# Design review: a minibinder for a phage tail assembly chaperone-like protein

Target sequence: MYKKQIFDDSVIRLDDHTFIPADPANRDWQTYQAWLAEGNQPEPAETDTQKQARLLGYLKTRRNRLLAESDPMVLPDFPGGVTQATLAYRQVLRDLPARFNSLASLEALTETDWPQRP

Starting binder sequence: SIFDAIDKALRKAYLEYMKKKGIKKPEPEDAEEILEILKENHPEVVDYMDNEEALRELIELALEQ

Predicted complex (target, then binder):
Amino acid sequence: MYKKQIFDDSVIRLDDHTFIPADPANRDWQTYQAWLAEGNQPEPAETDTQKQARLLGYLKTRRNRLLAESDPMVLPDFPGGVTQATLAYRQVLRDLPARFNSLASLEALTETDWPQRP
Amino acid sequence: SIFDAIDKALRKAYLEYMKKKGIKKPEPEDAEEILEILKENHPEVVDYMDNEEALRELIELALEQ
């Protein structure tokens, strides 16, 4: 039995945890290819739940940066004062993880889903 | 999706890492080198995320699986 990898085409042989590079000249890779040709399927690199957590991590990383960049804009002494546009922008950012709460929603996310900076 | 683009860039950085280091399983401690390759070849992803430490940690977590 074999397991796929998230970021490359190599596989792990689960019986002994042997790493098998995706190299046509590699004997273990050739054995794996013959095993696939018999109609077998490897274990996936990650579950849907694991992938959802990883993509949510991407979202939170950018969201947290955008919040941090806007932090000075909500200080009492910010020039021009705290605006309603800034508060709304920050609220949209805080709500993004709840809005994108499934693997399908995270996979569908595009640049138009991010709020514009005030 | 933009996250698909991030994943594609990470796959390319991973491939370049493996070319440099020979054929071995990347480990979580290799995340820093993979990040450096990503910075060289896909600066748009690094700029988009704009948090190298968080990006390195995300790479580490993926390698632990």
């Amino acid at each position: 039995m074999y397991k796929k990898q998230i970021f490359d085409d190599s596989v792990i042989r689960l019986d002994d945890h042997t790493f098998i590079p995706a190299d046509p000249a590699n004997r273990d890779w050739q054995t794996y290819q013959a095993w696939l040709a018999e109609g077998n399927q490897p274990e996936p690199a990650e579950t849907d739940t694991q992938k959802q957590a990883r993509l949510l991590g991407y979202l939170k990383t950018r969201r947290n940066r955008l919040l941090a960049e806007s932090d000075p804009m909500v200080l009492p002494d910010f020039p021009g004062g705290v605006t309603q546009a800034t508060l709304a922008y920050r609220q949209v950012l805080r709500d993004l993880p709840a809005r994108f709460n499934s693997l399908a929603s995270l996979e569908a996310l595009t640049e138009t889903d991010w709020p514009q900076r005030p | 999706s933009i996250f698909d683009a991030i994943d594609k860039a990470l796959r390319k950085a991973y491939l370049e890492y493996m070319k440099k280091k020979g054929i071995k399983k990347p480990e979580p401690e290799d995340a820093e080198e993979i990040l450096e390759i990503l910075k060289e070849n896909h600066p748009e992803v690094v700029d988009y995320m704009d948090n190298e430490e968080a990006l390195r940690e995300l790479i580490e977590l993926a390698l632990e699986q």

The target was a phage tail assembly chaperone-like domain-containing protein from Candidatus Lambdaproteobacteria bacterium RIFOXYD2_FULL_50_16. The 65-residue starting binder lay across the target's helical surface around Y58, R62 and R65, the loop carrying F7 and D8, and the strand residues I12 and F19.

All structures and outcomes here were computed, and none was measured. Each design added one binder mutation to the baseline, the best design up to that point, and the mutation was kept only if it improved the prediction.

## 1. R11L

R11L was predicted to bind far worse. In the binder's first helix, arginine had hydrogen-bonded to the backbone of target I6, formed a salt bridge with D9 and rested against F7 and D8. Leucine retained only the F7 contact, so this polar loop probably lost useful partners.

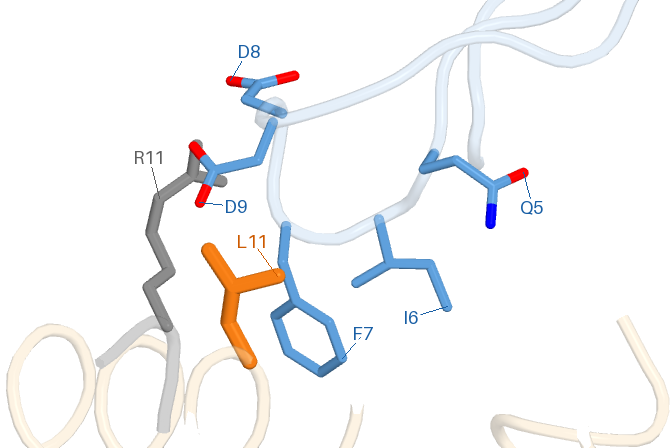
R11L beside target Q5, I6, F7, D8 and D9, with the old side chain gray, the new one orange and target residues blue. Only one of the repeated predictions is pictured each time, with dashes for its possible hydrogen bonds; a bond that most other predictions lack is treated as absent in the text.

## 2. I6A

Predicted affinity fell with I6A. The first-helix isoleucine had leaned on target Y58, which alanine seemed too short to reach. Binder I2 gained contacts with target E111 and W114, but binder S1 and Y48 lost hydrogen bonds.

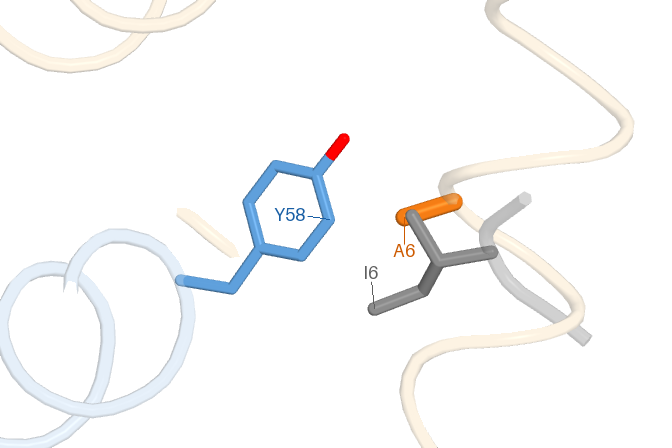
I6A near target Y58.

## 3. F3M

F3M was less likely to bind, by the model. Phenylalanine had nestled among target L55, Y58, L59, L106 and L109. Methionine kept all but L109, suggesting that a flexible chain filled this hydrophobic patch less well than a broad ring.

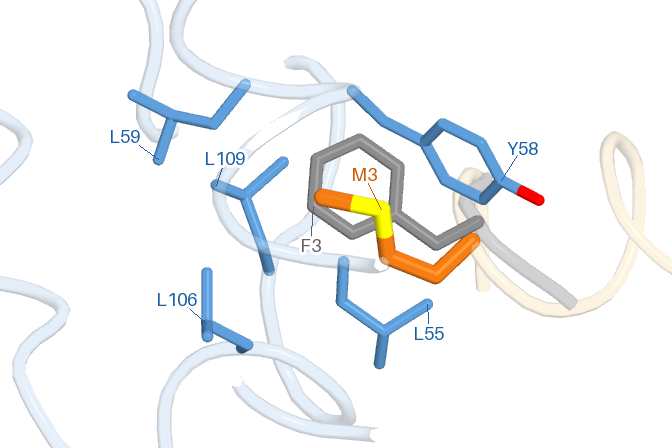
F3M with target L55, Y58, L59, L106 and L109.

## 4. R11P

R11P was predicted to weaken binding greatly, and the model could not place the binder reliably. Proline removed arginine's means of bonding to the target loop and, lacking a backbone NH, may also have disrupted the first helix.

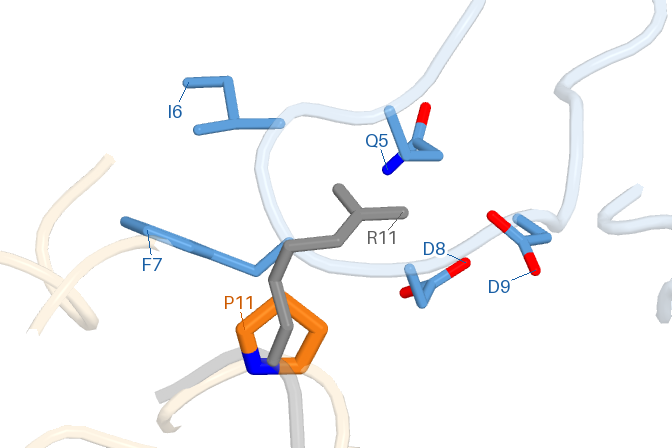
R11P with the target stretch from Q5 to D9.

## 5. Y48F

Predicted binding was essentially unchanged by Y48F, in the third helix. Removing the hydroxyl cost hydrogen bonds to target E111 and W114, but the ring lay against both and against R62, and the backbone bond to R62 survived. The hydroxyl appeared dispensable, though a new backbone bond from binder I2 to target L109 may have compensated.

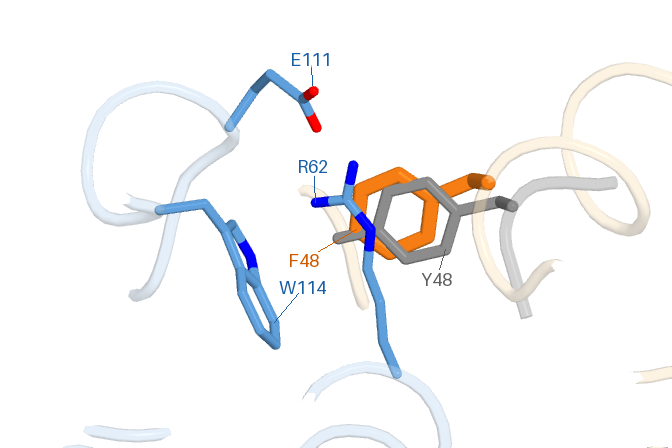
Y48F with target R62, E111 and W114.

## 6. I6W

The I6W design was predicted to bind worse. Despite its size, tryptophan made no consistent contact with target Y58, and binder D50 lost its salt bridge to target R65. With alanine also unfavorable, this position seemed to suit isoleucine's intermediate size.

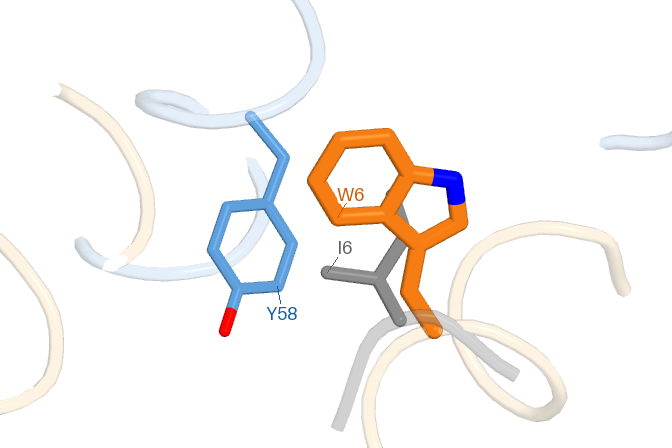
I6W next to target Y58.

## 7. F3Y

F3Y reduced predicted binding. Tyrosine added a hydrogen bond to the backbone of target L59 but, like methionine, lost L109. Binder S1 and Y48 also lost hydrogen bonds. Accommodating a hydroxyl among leucines may have shifted the ring.

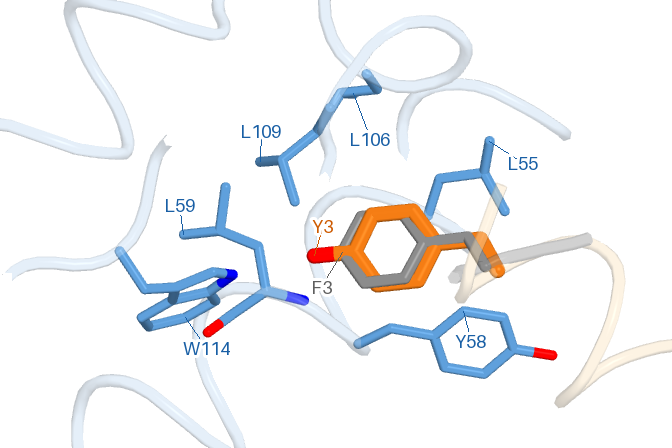
F3Y among target L55, Y58, L59, L106, L109 and W114.

## 8. D50G

Predicted affinity rose sharply with D50G, which became the baseline. This loop aspartate had formed a salt bridge with target R65 but also sat near the negative E69. Glycine only grazed R65, while the backbones of binder D47 and Y48 gained hydrogen bonds to it. Relief of repulsion, a more flexible loop or both may have outweighed the lost salt bridge.

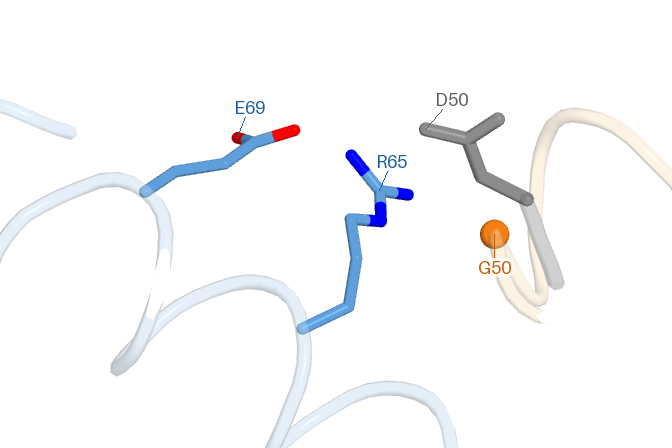
D50G with target R65 and E69.

## 9. Y14K

Y14K was predicted to strengthen binding and was carried forward. The first-helix tyrosine had simply rested on target F7 and D8. Lysine kept those contacts and added a salt bridge to D8 and a hydrogen bond to the backbone of target I6. Its long, positive side chain plausibly suited the acidic loop.

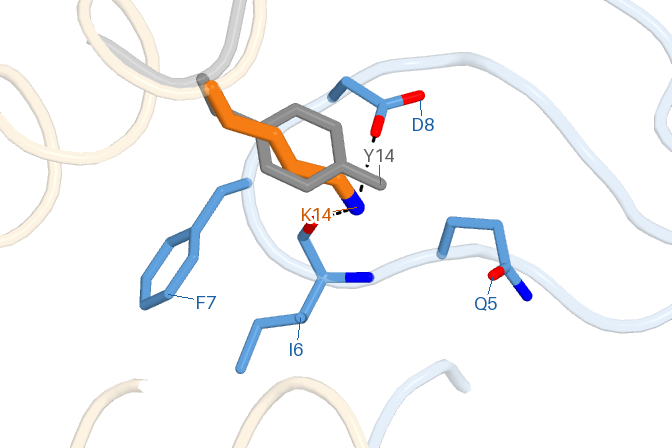
Y14K beside target Q5, I6, F7 and D8.

## 10. D7S

D7S lowered predicted affinity. The first-helix aspartate had touched target F7, hydrogen-bonded to Y58 and formed a salt bridge with R54. Serine hydrogen-bonded to both R54 and Y58 but lost F7 and the charge pairing, suggesting that a neutral bond was a poorer substitute.

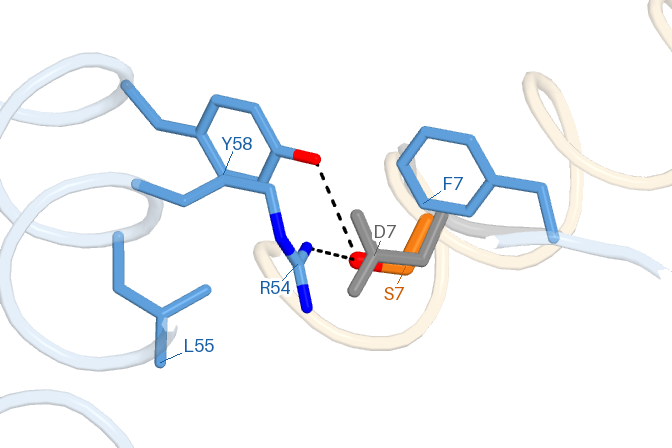
D7S with target F7, R54, L55 and Y58.

## 11. N51W

With N51W, the binder was far less likely to bind, by the model, and its placement became uncertain. The loop asparagine had only brushed target T61, so lost contacts did not explain the result. Tryptophan may have crowded the interface or disturbed the loop.

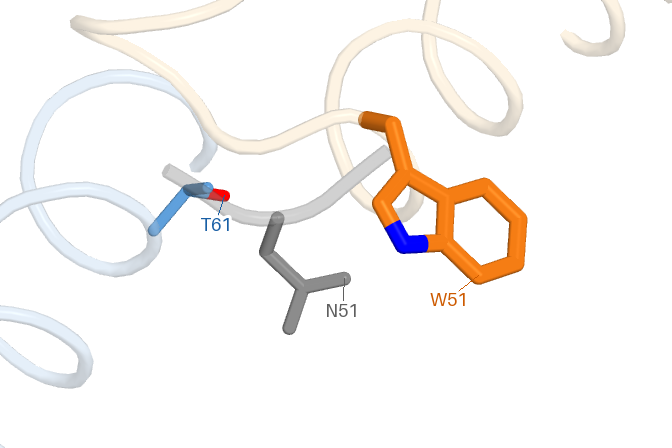
N51W, laid onto the earlier design's pose, near target T61.

## 12. K25R

K25R left predicted binding about the same. Arginine lay across target I12 and F19, as the loop lysine had, and added a hydrogen bond to Q5 without evident benefit. Either long, positive side chain appeared adequate.

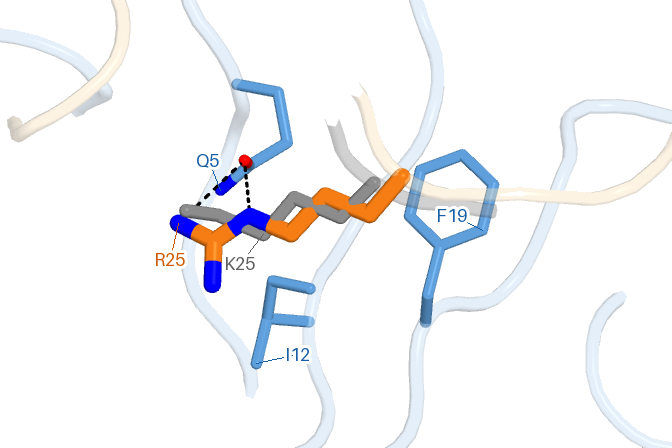
K25R with target Q5, I12 and F19.

## 13. R11A

Predicted binding was improved by R11A, which joined the baseline. Alanine gave up the salt bridge to target D9 but still touched F7 and D8. By this stage, binder K14 was bonding to the backbone of target I6 and R11 no longer was, so arginine may have become redundant. Leucine and proline had been tried before K14 and G50 were present, so their contrast with alanine could reflect background as well as side chain.

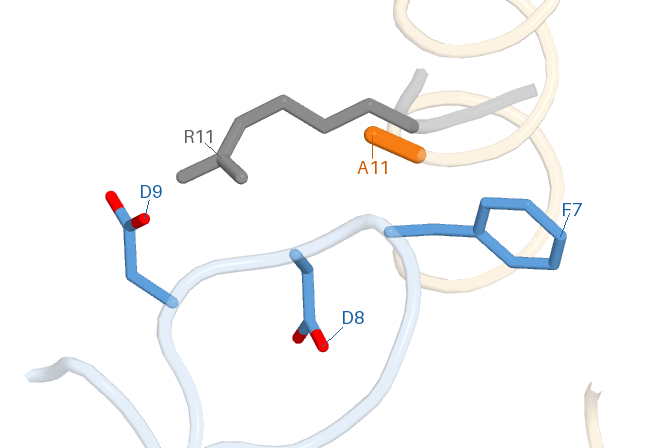
R11A beside target F7, D8 and D9.

## 14. L58A

L58A was predicted to bind worse. The fourth-helix leucine had covered target G57 and Y58, whereas alanine scarcely reached Y58. The exposed surface at a target glycine probably needed a larger hydrophobic partner.

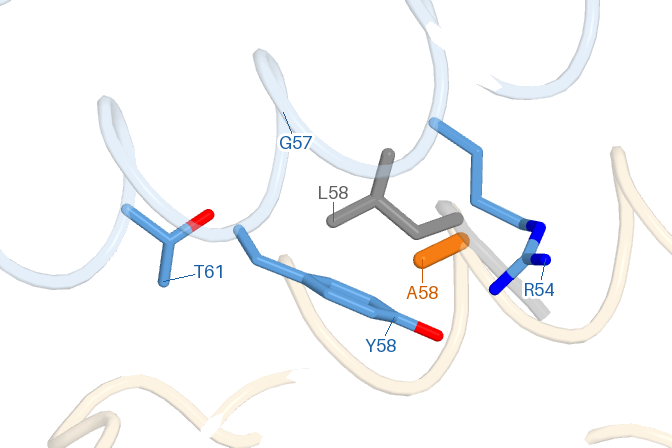
L58A with target R54, G57, Y58 and T61.

## 15. Y48W

Predicted affinity held roughly steady with Y48W. Tryptophan preserved the backbone bonds to target R62 and R65 and a hydrogen bond to E111, and lay against W114 instead of bonding to it. As with phenylalanine, a different aromatic ring seemed sufficient.

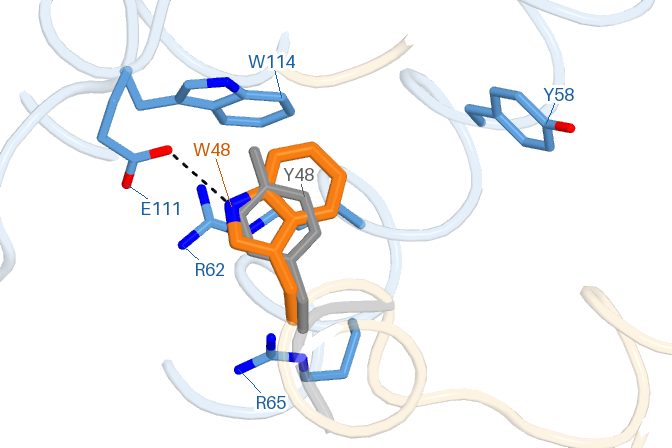
Y48W among target Y58, R62, R65, E111 and W114.

## 16. K25D

K25D was predicted to weaken binding. Aspartate lost lysine's contacts with target I12 and F19, and nearby binder I23 lost F19 and P21. It probably lacked the hydrocarbon reach shared by lysine and arginine, although charge reversal may also have contributed.

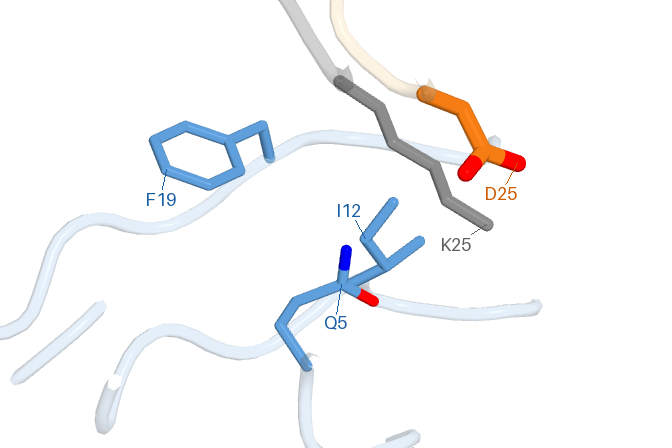
K25D near target Q5, I12 and F19.

## 17. L10V

Predicted affinity fell steeply with L10V. Valine still touched target F7, as leucine had, but binder K14 lost its bond to the target I6 backbone, and both K14 and binder L15 lost contact with target D8. The shorter, beta-branched residue may have changed how the first helix sat, even though binder L58 and L61 gained contacts with F7.

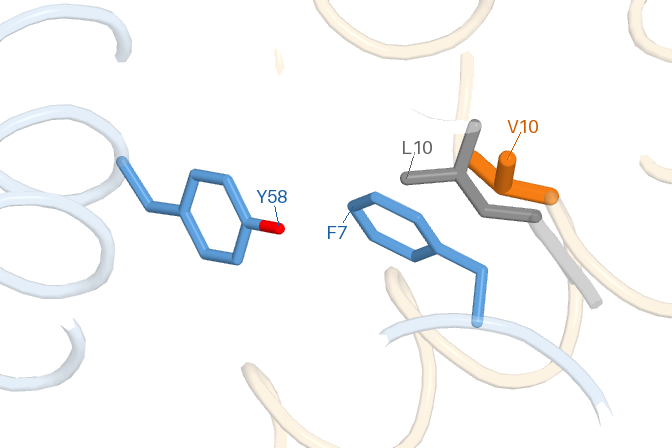
L10V with target F7 and Y58.

## The best design

The best design combined D50G, Y14K and R11A. It was predicted to bind far better than the start, with a confidently modelled interface.

Final binder sequence: SIFDAIDKALAKAKLEYMKKKGIKKPEPEDAEEILEILKENHPEVVDYMGNEEALRELIELALEQ

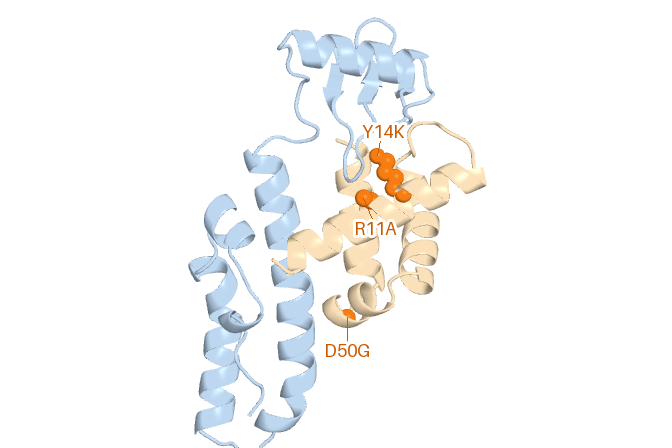
The whole final complex, with the target pale blue, the binder pale orange and side chains that differ from the start as orange spheres.

## What this target wants

The predictions favored well-fitted hydrophobic side chains around target Y58 and F7. These were binder F3 in the leucine-lined patch, I6 and L58 against Y58, and L10 against F7. Every substitution tried at those positions reduced predicted binding, including conservative ones.

Charge was favored at specific places, with binder D7 opposite target R54 and binder K14 opposite target D8. With K14 present, alanine was preferred to arginine at binder position 11. Position 25 accepted lysine or arginine over target I12 and F19, and position 48 accepted tyrosine, phenylalanine or tryptophan beside target R62 and W114. Glycine was favored at position 50, with the neighboring binder backbone bonding to target R65.

The predictions argued against aspartate at binder positions 25 and 50, tryptophan at 51 and, in the starting background, leucine or proline at 11. An extra hydrogen bond or salt bridge did not by itself ensure better predicted binding, so each is best judged alongside the packing and charges around it.